# Designing a minibinder for Maestro heat-like repeat family member 5

The target is Maestro heat-like repeat family member 5 from Pipridae, possibly a single domain of it.

Target sequence: MLAELLQFVVGRDEKRMRKEVWRALVPLLFRMSDQVPSVAKASREALLAAAELLKWKTLKHLLQRERLWELGACLLQNSRSRAEDFIHQSLPYLQDPQANVRLAAVRFIGLITRRLREQTTESQADILSALQPLEKDWDISVSSLAARTTSILRSPCVQQRPRGLLRALRCCWP

Starting binder: SDKELKELLESILKKAKNKKDAKKIIKKIVKKVEKIKKSGKKDAESIEEIEKLAKKLGSKGNQRSPPEIKLLIVSYLLR

Nothing here is measured: every structure and outcome is a computed prediction.

## The fourth helix and its neighbours

Q: The starting binder is the first incumbent. Its Arg64, in helix 4, lies against target Val9 and Met17, hydrogen-bonds to the Asp13 backbone and pairs with Glu14. Binder Arg79 pairs with target Glu20 and rests on Pro27, Asn62 grazes target Val9 and Val10, and Ala54 has no steady contact. Tighter or looser predicted binding after A54I+N62S+R64K+R79Q?

A: Much looser. The model cannot place this candidate reliably. Losing the arginines' polar contacts may matter, but no single replacement can be blamed.

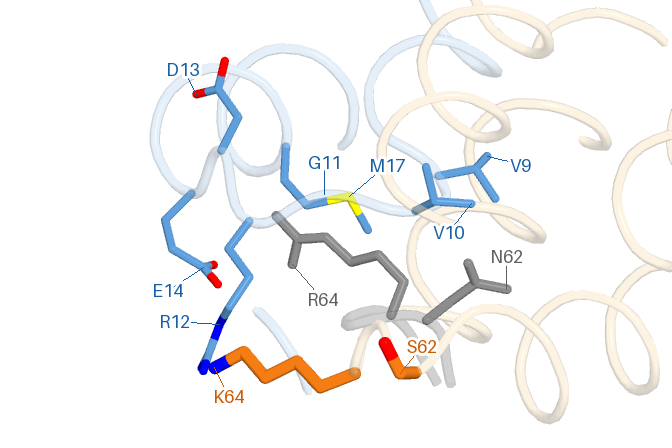
R64K and N62S are overlaid on the earlier pose near target Val9, Asp13, Glu14 and Met17, with old side chains gray, new ones orange and target residues blue. These views use one predicted model apiece and draw its polar contacts as dashes; the text follows the consensus of the predictions, so the two can differ.

Q: What is the expected binding outcome of R64K alone, at the binder arginine that meets target Val9, Asp13, Glu14 and Met17?

A: Probably greatly diminished binding, with no dependable placement. Lysine keeps the charge, so this arrangement likely relies on arginine's reach and its broad hydrogen-bonding tip.

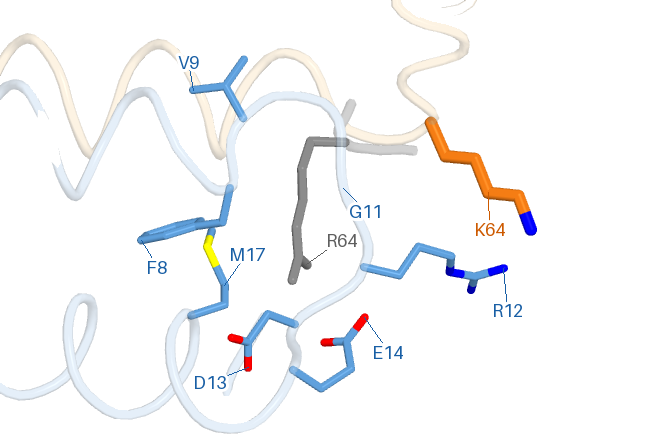
R64K is overlaid on the earlier pose near target Val9, Asp13, Glu14 and Met17.

Q: Binder Lys70, in helix 4, forms a salt bridge with target Glu45. Which is predicted to bind more strongly, K70T or the incumbent?

A: The incumbent, by far. The candidate's position is unresolved. Threonine is short, neutral and less suited to a helix, so it presumably cannot stand in for the charge pair.

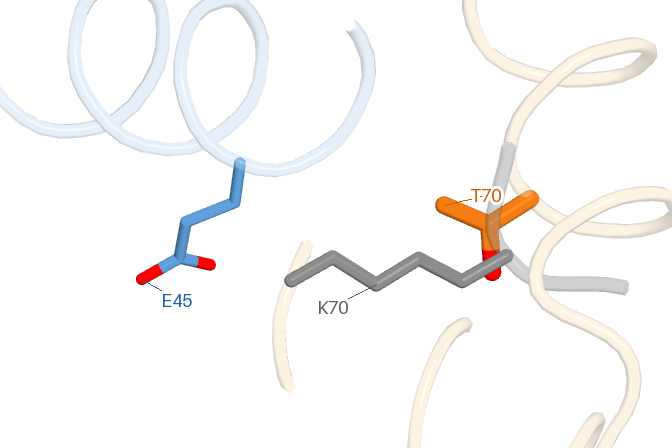
K70T is overlaid on the earlier pose beside target Glu45.

Q: Binder Leu8, in helix 1, rests against target Ala3, and Pro67, in helix 4, just brushes target Ala49. Would the binder be expected to bind better or worse after L8K+P67I?

A: Far worse, apparently, and no trustworthy complex emerges. A charge in place of a nonpolar contact could be costly, though the replacements are not separated.

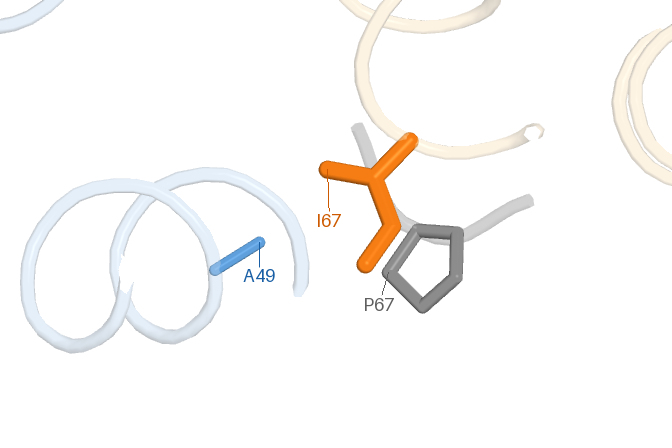
P67I is overlaid on the earlier pose beside target Ala49.

Q: Binder Leu5 touches target Leu2 and Ala3, and binder Tyr76 touches target Met1, Leu2 and Leu5. Binder Glu68 meets target Met17 and Leu53, while Leu78 lies against target Val39 and Arg31, making a backbone hydrogen bond to the latter. Does L5W+E68Y+Y76M+L78Y improve predicted binding?

A: No, it falls sharply, and the docking becomes uncertain. Several larger rings may crowd the interface, but any one replacement could still be harmless.

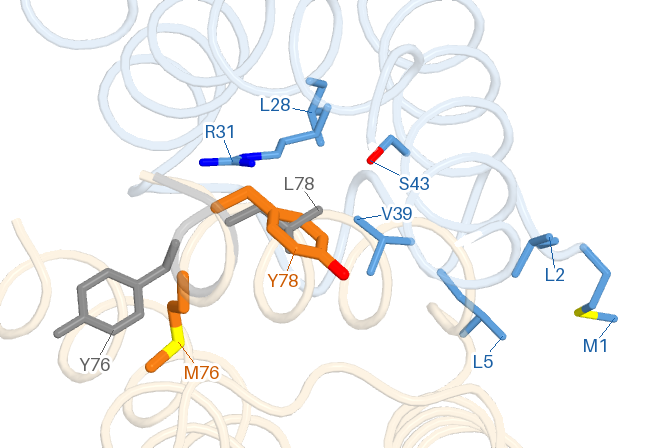
L78Y and Y76M are shown with target Met1, Leu2, Leu5, Arg31 and Val39.

## The third and fourth helices

Q: In binder helix 3, Ala44 makes a backbone hydrogen bond to target Ser38, while Ile50 and Gly58 have no steady contact. Binder Pro67 skims target Ala49. Tighter or looser predicted binding after A44D+I50V+G58S+P67R?

A: Tighter, and this candidate becomes the incumbent. Binder Asp44 keeps the backbone bond, adds a hydrogen bond to target Ser38 and nestles against it. Binder Arg67 lies on target Ala49 and pairs with Glu52, while Val50 and Ser58 make no steady contact.

The pose shifts, bringing binder Leu8 onto target Glu20 and taking binder Val74 off target Ala46. The new polar contacts plausibly explain the gain, though neither is isolated.

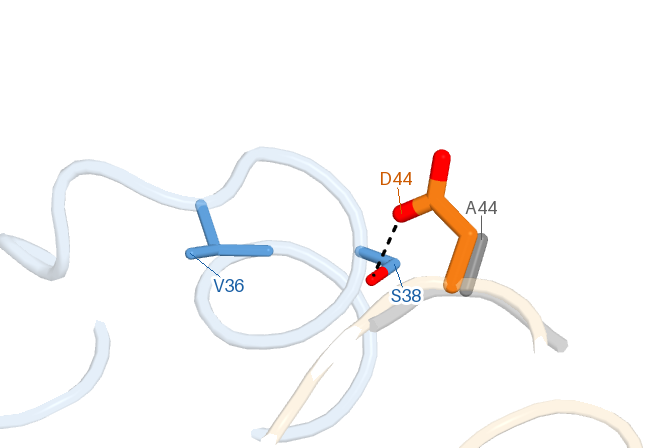
A44D is shown with target Val36 and Ser38.

Q: Also in helix 3, binder Glu48 has no steady contact, and Glu51 sits near the like-charged target Glu45. What is the expected binding outcome of E48D+E51M?

A: Probably greatly diminished binding. Neither new residue holds a target contact, and the pose moves. Binder Val74 regains target Ala46, but binder Leu8 leaves target Glu20 and binder Ser75 leaves target Ala24. Aspartate's weaker preference for helices might contribute, but the cause is unclear.

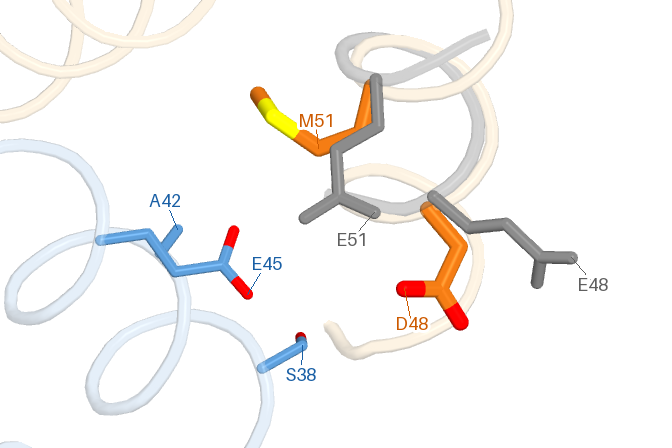
E51M and E48D are shown with target Ser38, Ala42 and Glu45.

Q: Binder Leu71 sits among target Val21, Ala46, Ala49 and Ala50. Binder Glu7 grazes target Arg16, Glu51 is near target Glu45, and Arg79 pairs with target Glu20 beside Pro27 and Arg23. Which ranks higher for predicted binding, E7R+E51T+L71M+R79Q or the incumbent?

A: The incumbent, by a wide margin. The candidate finds no convincing placement. It gives up a salt bridge, reshapes a nonpolar contact and puts a positive charge near target Arg16, any of which could hurt.

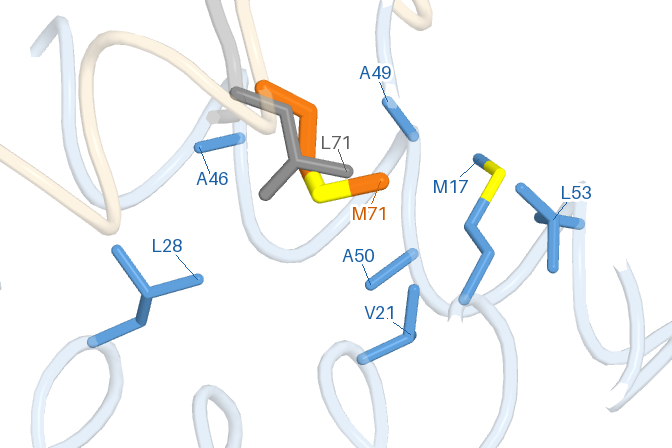
L71M is shown with target Val21, Ala46, Ala49 and Ala50.

Q: Binder Glu4 has no steady contact, Lys42 lies near the like-charged target Arg31, and Glu68 touches target Leu53. Binder Leu71 occupies the patch around target Val21 and Ala50. Would predicted binding be better or worse after E4Q+K42Y+E68F+L71E?

A: Much worse, with no reliable model of the complex. Burying glutamate among valine and alanines is the leading suspect, although it is not tested alone.

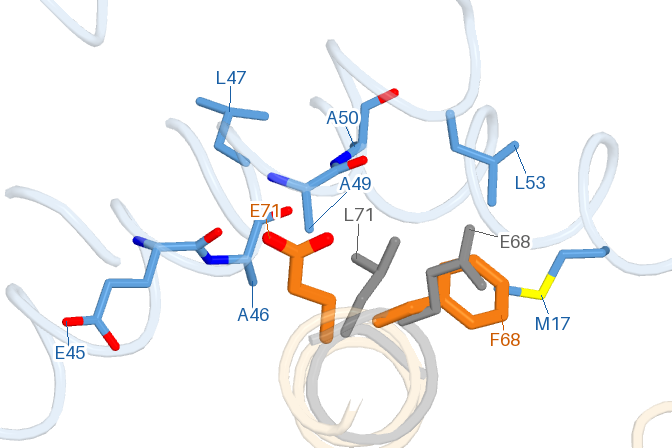
L71E and E68F are overlaid on the earlier pose near target Met17, Ala46, Ala49, Ala50 and Leu53.

Q: Binder Ser75, in helix 4, fits against target Ala24 and Leu28. Does S75F raise predicted binding?

A: No, it drops steeply. The ring reaches target Arg23, Ala24 and Pro27 but no longer Leu28, and binder Arg79 loses target Pro27. The bulkier residue seems to displace a neighbour at a spot suited to something small.

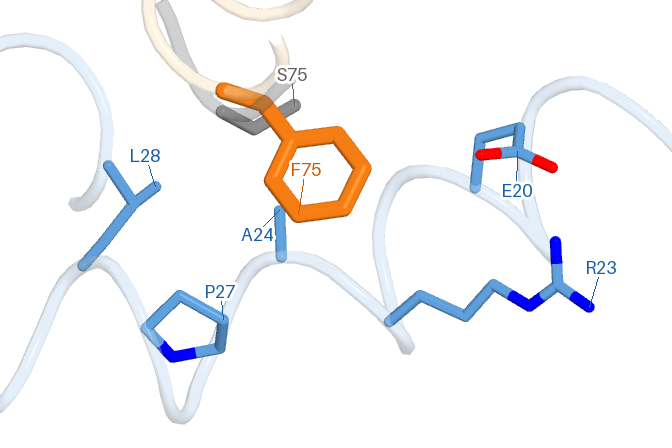
S75F is shown with target Glu20, Arg23, Ala24, Pro27 and Leu28.

## Around target Met17

Q: In the incumbent's pose, binder Arg64 pairs with target Glu14 and leans on Met17. Tighter or looser predicted binding after R64K on this background?

A: Far looser, and the candidate cannot be positioned with confidence. Lysine apparently fails to reproduce arginine's geometry while this position engages the target.

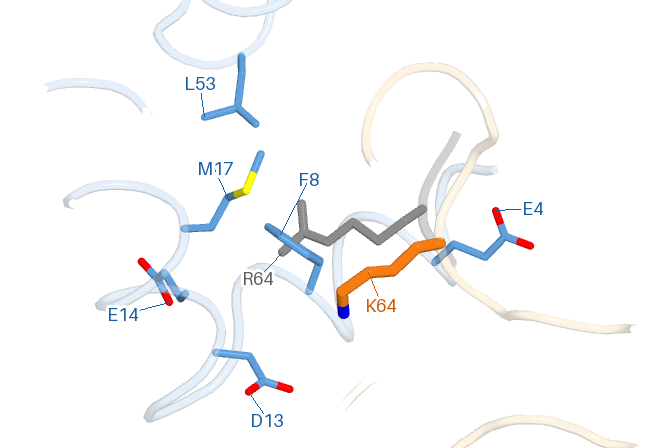
R64K is shown with target Asp13, Glu14 and Met17.

Q: Binder Ser11, in helix 1, only brushes target Asp13, and binder Glu68 touches target Leu53. What is the expected binding outcome of S11I+E68Y?

A: Probably much improved binding, and both replacements carry forward. Binder Ile11 settles against target Asp13 and Met17, while Tyr68 spans target Met17, Val21 and Leu53. Binder Ile12 also reaches target Met17, and binder Val74 regains target Ala46.

Helices 1 and 4 now close around the target methionine, and covering this oily surface likely drives the gain, though the credit cannot be divided. E68Y also appears in an earlier losing combination, a reminder that a group's result need not apply to each member.

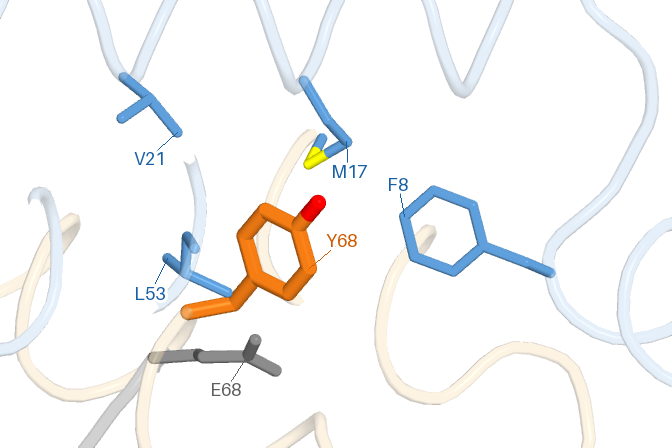
E68Y is shown with target Phe8, Met17, Val21 and Leu53.

Q: Binder Ile11 now lies against target Asp13 and Met17. Which is predicted to bind more strongly, I11F or the incumbent?

A: The incumbent, by a long way. Phenylalanine keeps target Asp13 but loses Met17. Being hydrophobic is seemingly not enough, and the compact, branched shape appears to fit better than a flat ring.

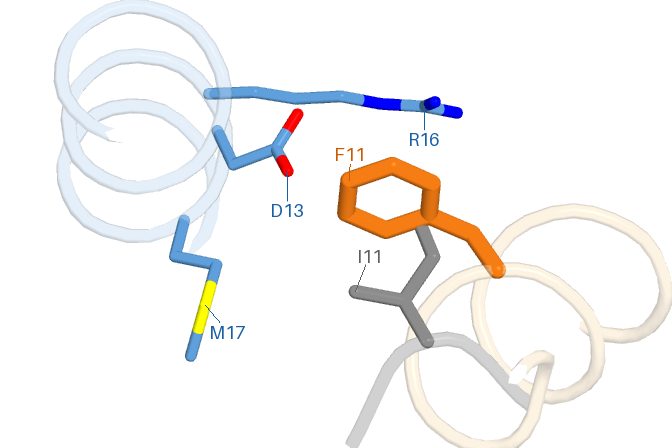
I11F is shown with target Asp13, Arg16 and Met17.

## The rim of the interface

Q: Binder Asp43, in the loop before helix 3, lightly touches target Val36 and Ser38. Would the binder be expected to bind better or worse after D43E?

A: Much worse, apparently. Glutamate grazes only target Ser38, and binder Arg67 loses target Ala49. These small changes hardly explain so large a drop. Aspartate often caps the start of a helix, a role the longer glutamate may fill poorly.

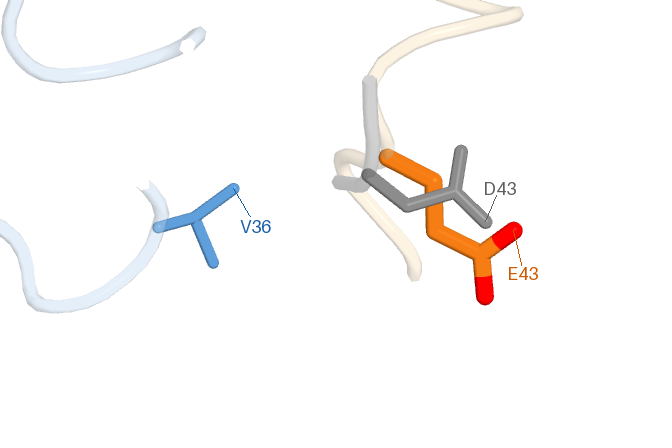
D43E is shown beside target Val36.

Q: Binder Arg79, the terminal residue, pairs with target Glu20 and rests on Pro27, with the like-charged Arg23 nearby. Does R79W strengthen predicted binding?

A: No, it is far weaker, and the model settles on no credible arrangement. Tryptophan removes the possible repulsion but also the salt bridge, which probably matters more. Both earlier losing combinations containing R79Q fit that reading.

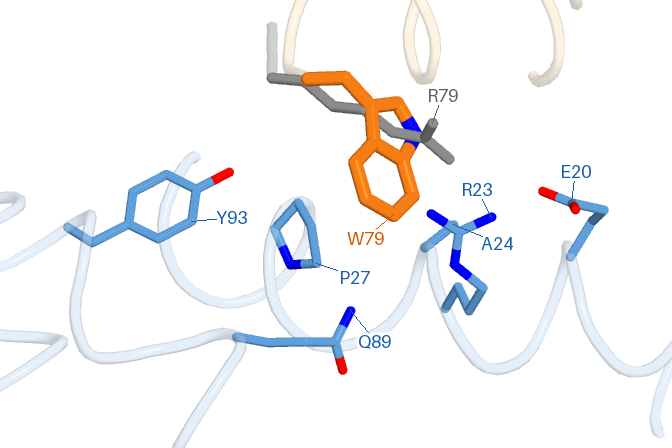
R79W is shown with target Glu20, Arg23, Pro27 and Tyr93.

Q: Binder Glu51 still sits close to target Glu45. Tighter or looser predicted binding after E51M alone?

A: Tighter, so Met51 joins the incumbent. It makes no steady target contact, suggesting that the benefit comes from removing repulsion while keeping a helix-friendly residue. The earlier loss with E48D+E51M may therefore reflect E48D or the different background.

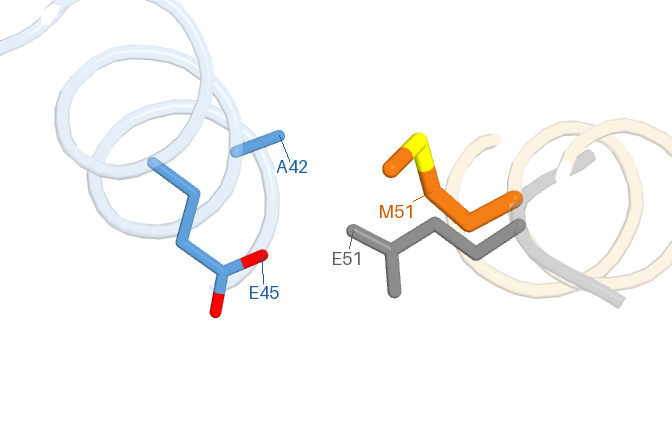
E51M is shown with target Ala42 and Glu45.

Q: Binder Lys15, in a loop, has no steady contact, and Asp43 skims target Val36 and Ser38. What is the expected binding outcome of K15E+D43T?

A: Probably diminished binding. Binder Glu15 lands near the like-charged target Glu14, Thr43 brushes only target Val36, and binder Lys42 gains contact with target Val39. The new repulsion, the loss of aspartate or both could be responsible.

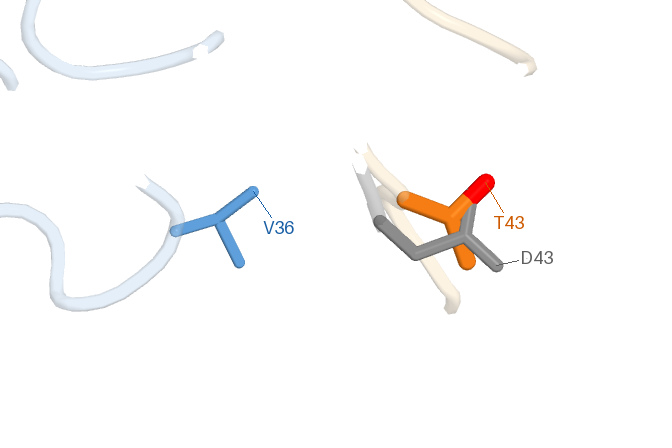
D43T is shown beside target Val36.

Q: In the present incumbent, binder Arg64 has no steady target contact. Which ranks higher for predicted binding, R64K or the incumbent?

A: Neither; they look equivalent, and the incumbent stays. Lysine makes no steady contact either. A replacement that was very costly earlier is now tolerated, presumably because the interface no longer depends on this position.

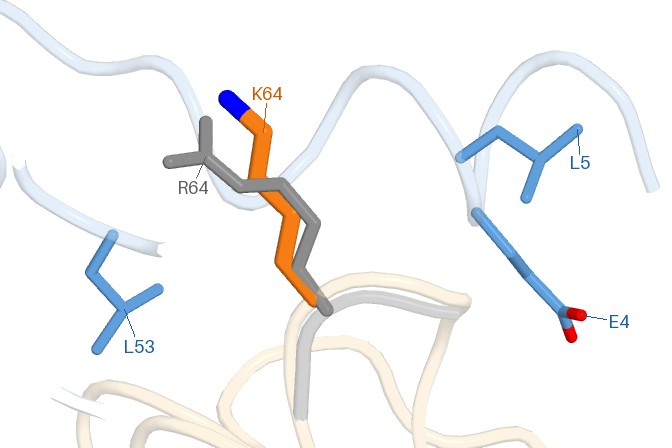
R64K is shown with target Glu4, Leu5 and Leu53.

## The overall best design

The best design carries S11I+A44D+I50V+E51M+G58S+P67R+E68Y. It is predicted to bind far better than the start, with a confidently modelled interface.

Final binder: SDKELKELLEIILKKAKNKKDAKKIIKKIVKKVEKIKKSGKKDDESIEEVMKLAKKLSSKGNQRSPRYIKLLIVSYLLR

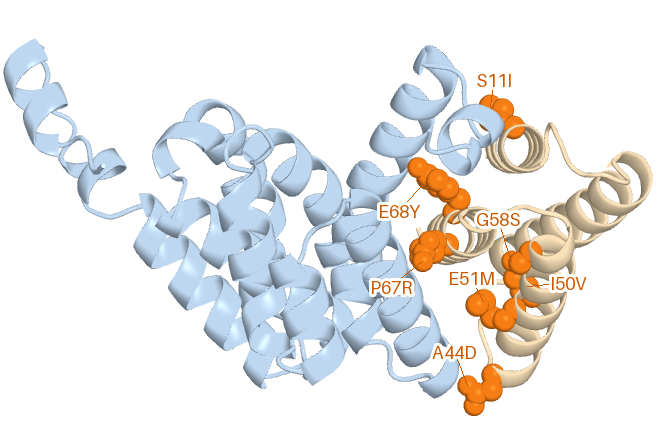
The whole final complex shows the target in pale blue, the binder in pale orange and the side chains that differ from the start as orange spheres.

## What this target wants

The predictions favor a nonpolar centre built from binder helices 1 and 4. Binder Leu8, Ile11, Ile12 and Tyr68 surround target Met17, with the tyrosine also reaching target Phe8, Val21 and Leu53. Binder Leu71, Val74 and Leu78 continue along target Val21, Ala24, Ala50, Ala46, Ala42 and Val39. Position 11 prefers a compact branched side chain, and position 75 a small one against target Ala24.

Around that centre, they favor complementary charges: binder Lys70 with target Glu45, binder Arg79 with target Glu20 and, on less direct evidence, binder Arg67 with target Glu52. Binder Asp44 supplies hydrogen bonds to target Ser38, aspartate remains the best residue tried at 43, and neutral methionine suits 51. Arginine at 64 appears to matter only in poses where it touches the target.

The predictions argue against bulky rings at binder positions 11, 75 and 79, against losing the positive charge at 70 or 79, and against an acid at 51 beside target Glu45. More tentatively, since the evidence comes from combined replacements, they discourage charges at the nonpolar positions 8 and 71 and an acid at 15 near target Glu14.